Student: Which surface of the target, a PRC-barrel domain-containing protein from the Rhizobium/Agrobacterium group, does this 73-residue minibinder cover?

Target: MEIQKLSENLISEINKCDAGFIVDVGVHKNGDFGDLIDIDFSNGRLMGHIALWSNGYVFYNLFDDTKSENWEIIEETHLDASALENSEIKMDLDILFSKIREYI

Starting binder: GRRRLTKEEVAEILGVSVDELEEFVREVAEGPGGFREIARRLQERFPNFDVSNPFFYQSVLYYVFIEARRARR

Structure prediction before any mutation:
């Protein structure tokens, strides 16, 4: 899975929320499961994390940092982008962004 | 969905005692902390923290983030 382009698209979508998110991106290369791109984003109320693994794993969390009990926990998913249409990735990501919009 | 790891399971993954893990969680709770800062501190503090394994990386990172936020209350 090409995670650099996907990360750029996700950062664009985060910024399109126009919610004052500060985005912080980290890259870790040469792991057993390939590369990792970590995306943190926060605006003082919401805090989110997206982890993209080049082997096709995508993880994300959304947290309301003003209320310790308001957690959005999404089950981790493994996507084999060579074998699948992007509908499963899109559906999981649409869920994440729908929840973000609900809170802003 | 996937169950969360216990503190004993996280300590085993990191190769440390539960007491050492709990001390680290308290240190994180006292400082600034998004997920990337916590991951950086895990990598610096725990040689067995394996960023190349997605399930261990995410499970440990998530555990520490949640428990540090709970400890701030």
């Amino acid at each position: 899975m090409e995670i650099q382009k996907l990360s750029e698209n996700l950062i664009s979508e985060i910024n399109k929320c126009d919610a004052g998110f500060i985005v912080d991106v980290g890259v870790h290369k040469n792991g057993d499961f390939g590369d990792l791109i970590d995306i943190d984003f926060s605006n003082g109320r919401l805090m989110g994390h997206i982890a993209l693994w080049s082997n096709g794993y995508v993880f994300y969390n959304l947290f309301d940092d003003t209320k310790s009990e308001n957690w959005e926990i999404i089950e981790e998913t493994h996507l084999d982008a060579s074998a699948l249409e992007n509908s499963e990735i899109k559906m999981d990501l649409d869920i994440l962004f729908s929840k973000i919009r609900e809170y802003i | 969905g996937r169950r969360r790891l216990t503190k004993e399971e996280v300590a085993e993954i990191l190769g440390v005692s539960v007491d050492e893990l709990e001390e680290f969680v308290r240190e994180v709770a006292e400082g600034p902390g998004g997920f990337r800062e916590i991951a950086r501190r895990l990598q610096e503090r725990f040689p067995n923290f394996d960023v190349s394994n997605p399930f261990f990386y995410q499970s440990v990172l998530y555990y520490v983030f949640i428990e540090a936020r709970r400890a701030r209350r």

Tutor: Mostly β-strands. Binder helix 3 meets an acidic patch of target D24, D38 and D40, while helix 4 lies across target aromatics, including W53, Y57, F59, F63 and the loop residue W71. All the structures and mutation effects we discuss are computed predictions rather than measurements.

Student: What does R2V/F35Q/R69L do to the starting binder?

Tutor: It is predicted to stabilize the complex and becomes the running best. In helix 3, Q35 keeps the phenylalanine's backbone hydrogen bond to target D40 and its packing against H49, and adds a hydrogen bond to N61. Binder V2 and L69 give up salt bridges to target E76 and D65 respectively, and the leucine rests on F63 and W71. No single mutation can take the credit.

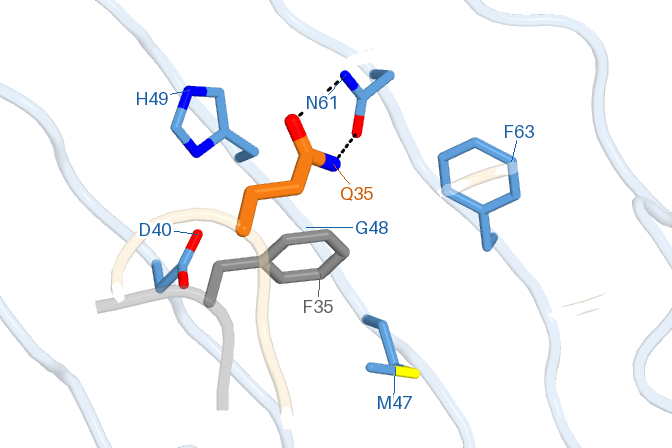
F35Q, with the old side chain gray, the new one orange, and target residues including D40, H49 and N61 blue. The close-ups each come from a single predicted structure, whose polar contacts are dashed; a bond that most other predictions lack is treated as absent in the text.

Student: And adding G33P/F55L/L69R?

Tutor: Predicted binding is about unchanged, so the running best stays. Binder R69 regains its salt bridge to target D65 but leaves F63. L55 reaches target Y57, F59 and A81, where the phenylalanine has no lasting contact in the running best, and loop position 33 remains unengaged. Gains and losses may cancel.

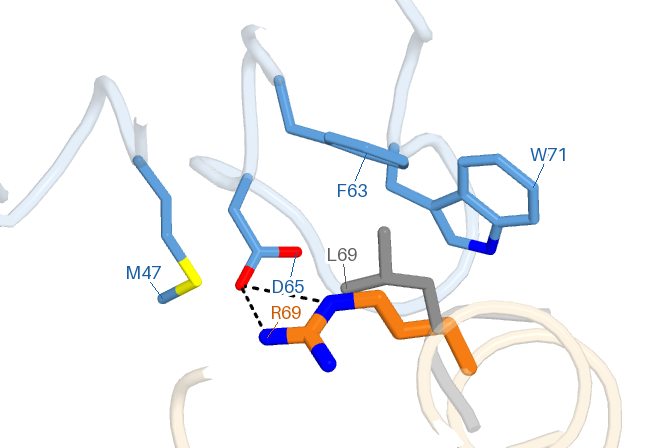
L69R beside target F63, D65 and W71.

Student: What about Q35I alone?

Tutor: It is expected to hurt. Isoleucine preserves the contacts with target D40 and H49, but its hydrocarbon side chain cannot hydrogen bond to N61, which suggests that glutamine's polar tip is useful here.

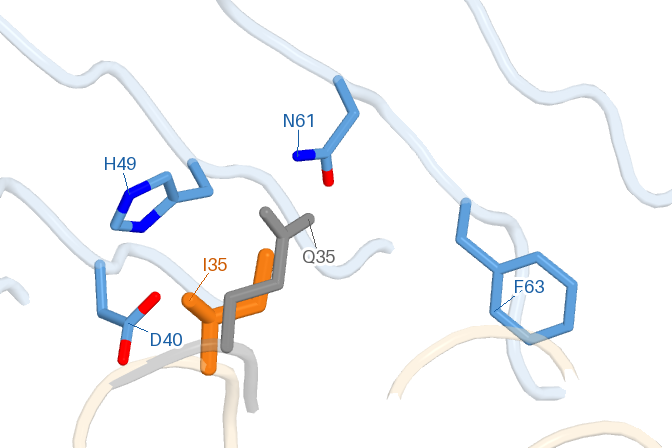
Q35I with target D40, H49 and N61.

Student: How does Y62M fare?

Tutor: It makes little difference to predicted binding and is not kept. From helix 4, methionine lies against target N61 and F63 just as tyrosine does, so a flexible nonpolar chain apparently can stand in for the ring.

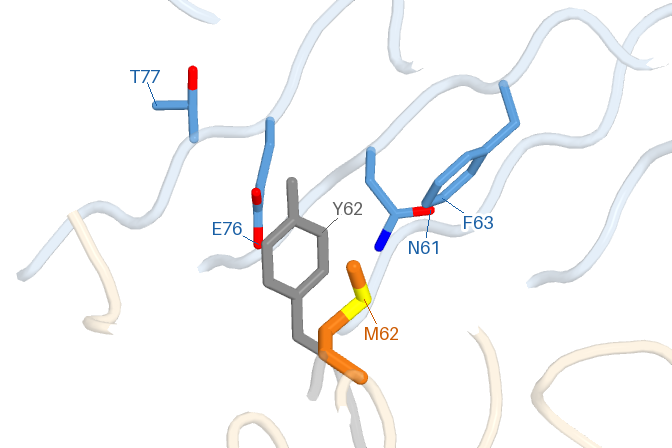
Y62M near target N61, F63 and E76.

Student: What happens with V2K/F55N/F65Y?

Tutor: This mutant is predicted to destabilize the complex greatly. Binder K2 only grazes target H78, and N55 finds no steady partner. Y65 still sits on target M47 and F63, but brings a hydroxyl to a nonpolar patch, while binder L69 loses target F63. That hydroxyl may be costly, though the mutations' effects cannot be separated.

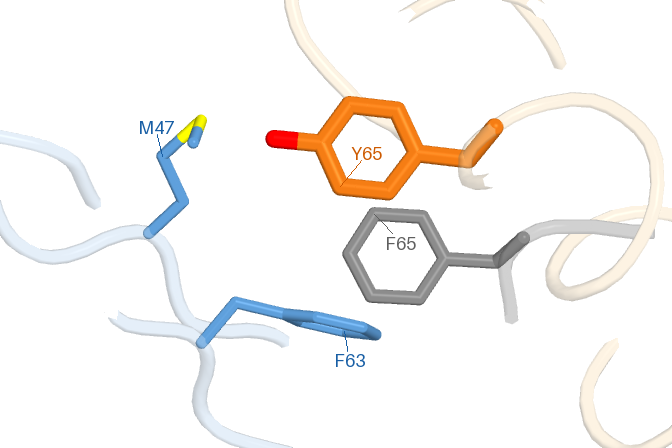
F65Y against target M47 and F63.

Student: And R36T, facing the acidic patch?

Tutor: Predicted binding is improved, and T36 joins the running best. The arginine's salt bridge to target D24 and contact with G26 disappear, yet threonine still fits against D24, V25, D38 and D40 and adds a hydrogen bond to the D40 backbone. A short side chain bonded to the strand plausibly offers more than a long, mobile one, even with its charge.

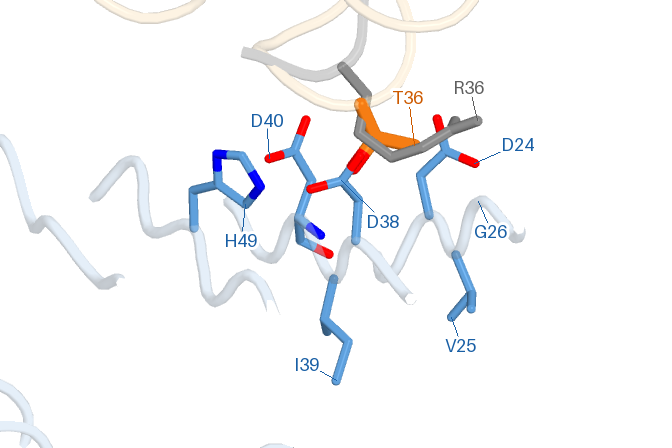
R36T among target D24, V25, D38 and D40.

Student: Does Y57F in the binder matter?

Tutor: Predicted binding is essentially the same, so tyrosine stays. Either ring nestles against target L36 and W53, and the hydroxyl appears dispensable.

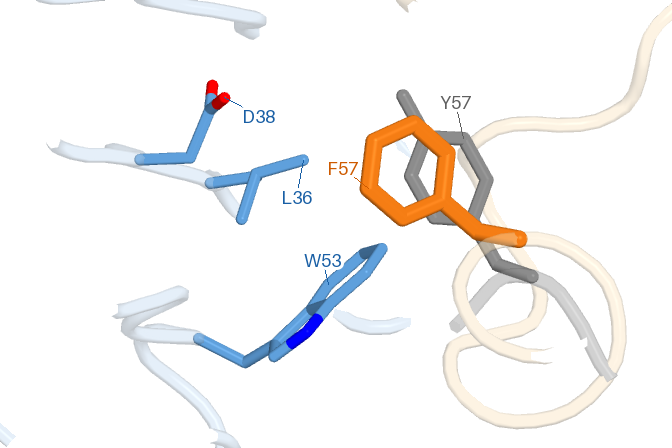
Binder Y57F beside target L36, D38 and W53.

Student: What comes of Q35Y/R40I/F55Q?

Tutor: Predicted binding is sharply reduced. Y35 still hydrogen bonds to target N61, but lacks the bond that Q35 makes to H49 in the running best. I40 forfeits arginine's salt bridge to target D24 and hydrogen bond to the V25 backbone. Binder F55 by now rests on target Y57, F59 and H78, a patch that glutamine merely skims. Any of these losses could contribute.

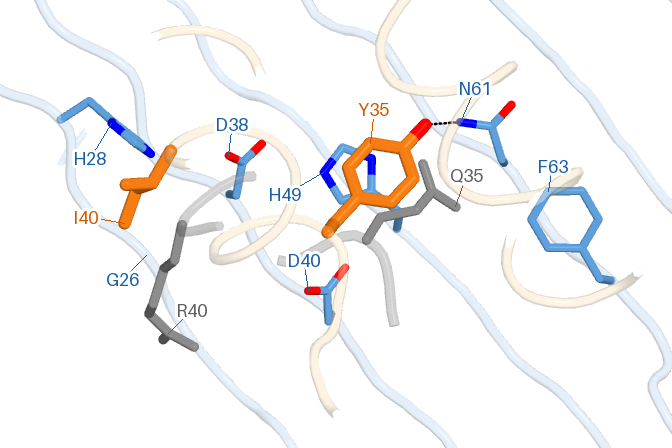
Q35Y/R40I with target H28, D40, H49 and N61.

Student: And P32G/Q43S/I66V?

Tutor: It is expected to help, and all three mutations carry forward into the running best. The contacts don't explain why. Binder loop position 32 has no steady partner before or after, position 43 still only brushes target H28, and V66 covers target F63 and W71 as isoleucine does. Binder D50 does lose a close approach to target D32, which might ease repulsion.

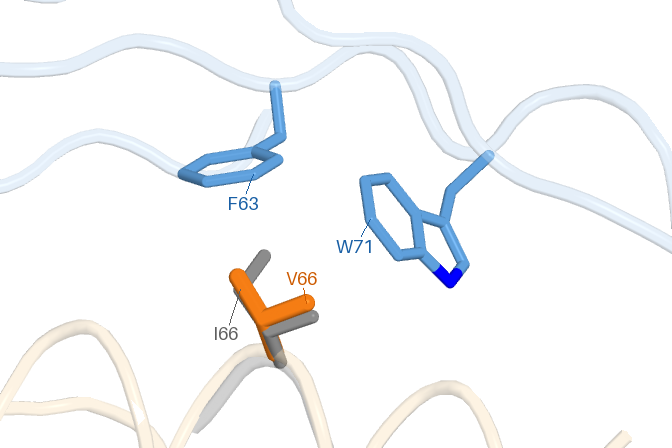
I66V against target F63 and W71.

Student: How about V2R/T36R/V51P?

Tutor: That is predicted to destabilize the complex severely. R36 recovers the salt bridge to target D24 at the price of threonine's extra bond to the D40 backbone. R2 loosens valine's hold on target F59 and drops its backbone hydrogen bond to E76, while P51 leaves target F33. This fits the earlier preference for T36 without isolating it.

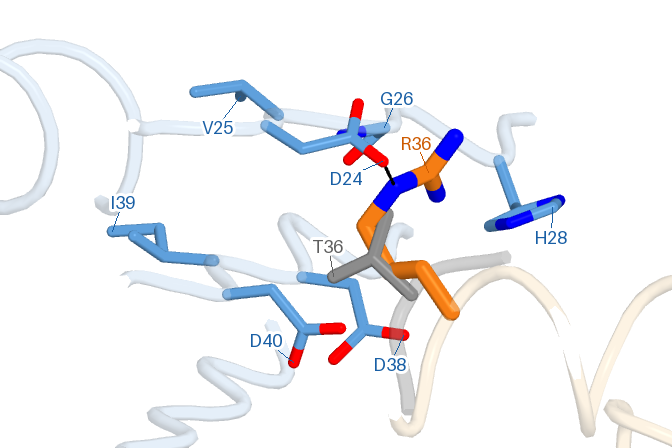
T36R near target D24, V25, D38 and D40.

Student: What does G1S/S52T/Q58N do?

Tutor: It leaves predicted binding roughly level and is not adopted. S1 loses glycine's backbone hydrogen bond to target H78, and N58 keeps target F59 but loses W53. Meanwhile binder position 52 moves from target F33 to G31 and gains a backbone hydrogen bond to W53, perhaps compensating.

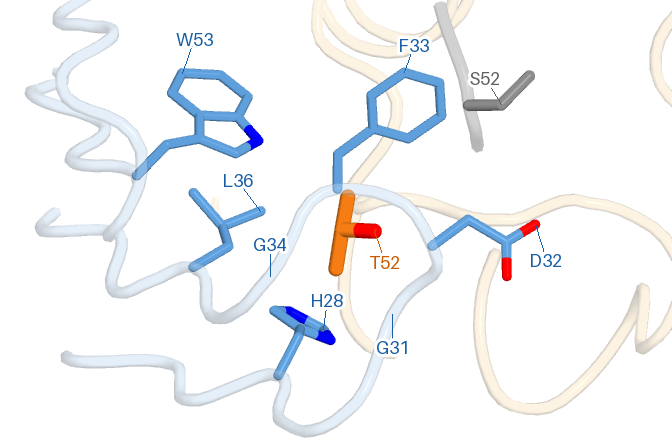
S52T near target G31, F33 and W53, with the old binder laid onto the new pose.

Student: And V51P/S52T/F56M?

Tutor: Again, predicted binding is about unchanged and the running best stands. Where V51 and S52 lean only on target F33, the new pair spreads over H28 and the region from G31 to D35, with backbone hydrogen bonds to W53. Binder position 56 stays unengaged. More contacts need not mean a better prediction, and P51 seems tolerable in this company.

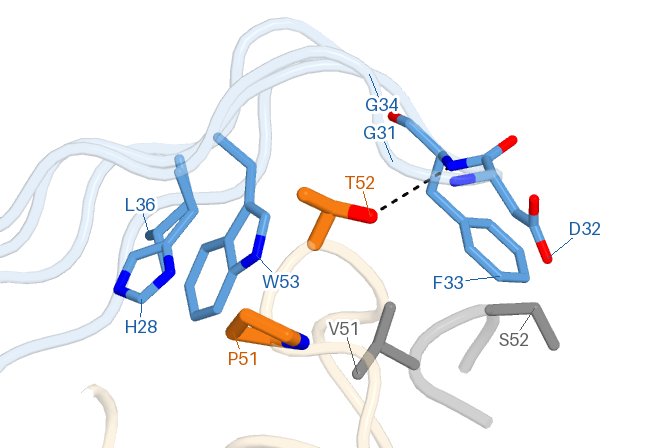
V51P/S52T near target H28, F33 and W53, with the old binder superimposed on the new pose.

Student: What is the effect of V2I/F55N/R73K?

Tutor: Predicted binding is reduced. K73 keeps arginine's contact with target E69 and adds a salt bridge to D65 and a hydrogen bond to the K67 backbone. However, I2 loses the backbone bond to target E76, and N55 scarcely reaches target Y57, F59 and H78. Polar gains at the binder's tail apparently fail to repay those losses.

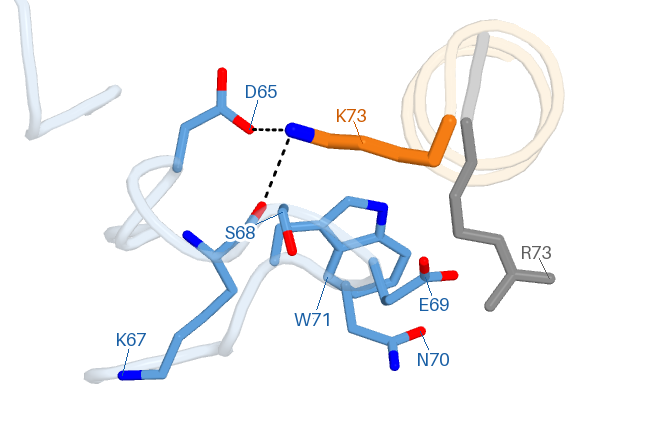
R73K with target D65, K67 and E69.

Student: How does S52E/P54S/Y62N turn out?

Tutor: It is expected to hurt badly, and the binder shifts on the target. P54 sits against the rings of target W53, Y57 and F59, whereas serine keeps only W53 of these and turns toward D32 and F33. E52 trades target F33 for a backbone bond with D32. N62 hydrogen bonds to target E76 but abandons F63, and binder T36 loses much of its packing. New hydrogen bonds seem a poor substitute for covering the aromatics.

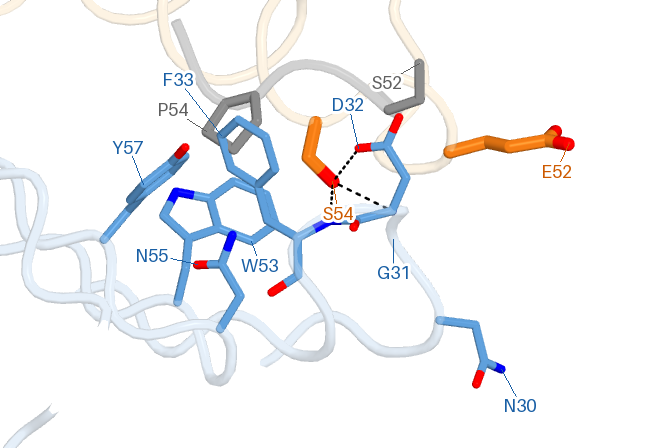
S52E/P54S near target D32, F33, W53 and Y57.

Student: What about Q35F, restoring the starting residue?

Tutor: Predicted binding is greatly reduced. The ring touches target H49 and F63 and the backbone bond to D40 survives, but the hydrogen bonds to H49 and N61 vanish. Neighboring binder T36 also loses packing against target V25, D38 and D40. This isolates position 35, and suggests that glutamine both satisfies polar partners and helps seat helix 3.

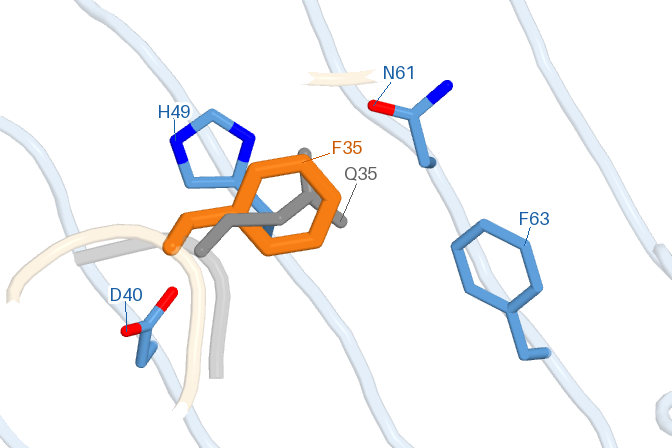
Q35F among target D40, H49, N61 and F63.

Student: And R40N/D50W/F65Y?

Tutor: The complex is predicted to be strongly destabilized. W50 reaches target H28, K29, G31 and W53, where aspartate has no steady contact. But N40 loses arginine's bonds to target D24 and V25, and Y65 slips off target M47. Replacing R40 and introducing Y65 each recur in mutants that fare much worse, so both are suspects, though neither is tested alone.

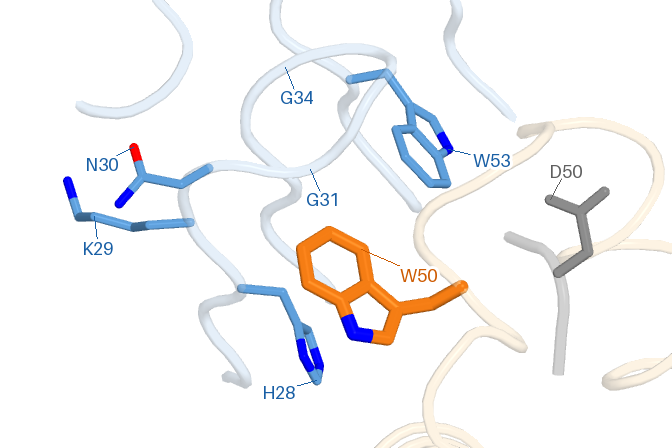
D50W near target H28, K29, G31 and W53, with the old binder laid onto the new pose.

Student: What does Q58N do by itself?

Tutor: It is expected to hurt. Glutamine spans target W53 and F59, while asparagine, a methylene shorter, reaches only F59. Binder F55 also loses target F59 and H78. The accompanying mutations in G1S/S52T/Q58N may therefore mask this cost.

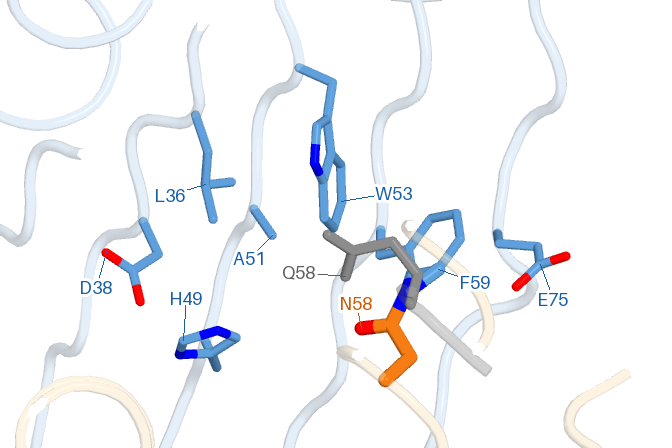
Q58N beside target H49, W53 and F59.

Student: And Q58F?

Tutor: Predicted binding is reduced here too. Phenylalanine keeps target W53 and F59 and adds H78, but binder P54 loses target F59, and binder F55 loses target Y57 and F59. The ring probably crowds its neighbors, whereas glutamine has enough reach without the bulk.

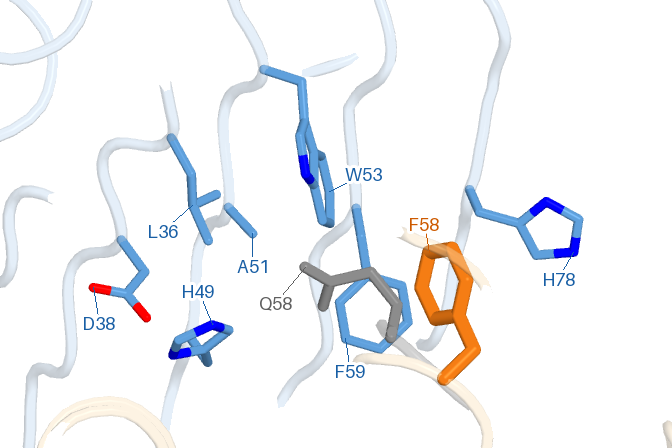
Q58F with target W53, F59 and H78.

Student: Which design is best overall?

Tutor: The one carrying R2V/P32G/F35Q/R36T/Q43S/I66V/R69L. Its predicted binding is far better than the starting binder's, and its interface is modelled with confidence.

Final binder: GVRRLTKEEVAEILGVSVDELEEFVREVAEGGGGQTEIARRLSERFPNFDVSNPFFYQSVLYYVFVEALRARR

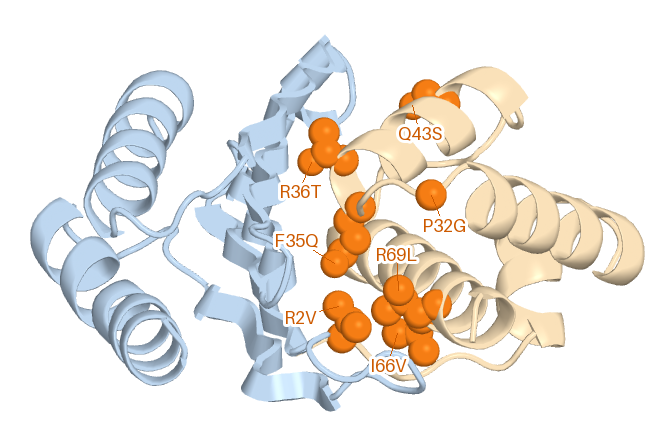
The whole final complex, with the target pale blue, the binder pale orange and side chains that differ from the start as orange spheres.

Student: So what does this target want from a binder?

Tutor: On helix 3, the predictions favor well-fitted polar side chains: Q35 bonding to target H49 and N61, T36 bonding to the target D40 backbone, and probably R40 pairing with target D24. Single mutations support the first two.

On helix 4, they favor mostly nonpolar cover for the target's aromatics. Binder P54 and F55, with a glutamine at 58, share the patch around target W53, Y57 and F59. Binder F65, V66 and L69 share target M47, F63 and W71. Binder position 57 accepts tyrosine or phenylalanine, and 62 tyrosine or methionine, while V2 adds contact with target F59 from the N-terminal loop.

The predictions argue against isoleucine or phenylalanine at binder position 35, arginine at 36, and asparagine or phenylalanine at 58. Less certainly, since the evidence comes from combined mutations, they disfavor replacing R40, placing tyrosine at 35 or 65, and putting serine at 54 or amides at 55 and 62. Extra loop contacts are not expected to make up for disturbing the two helices' hold on the strands.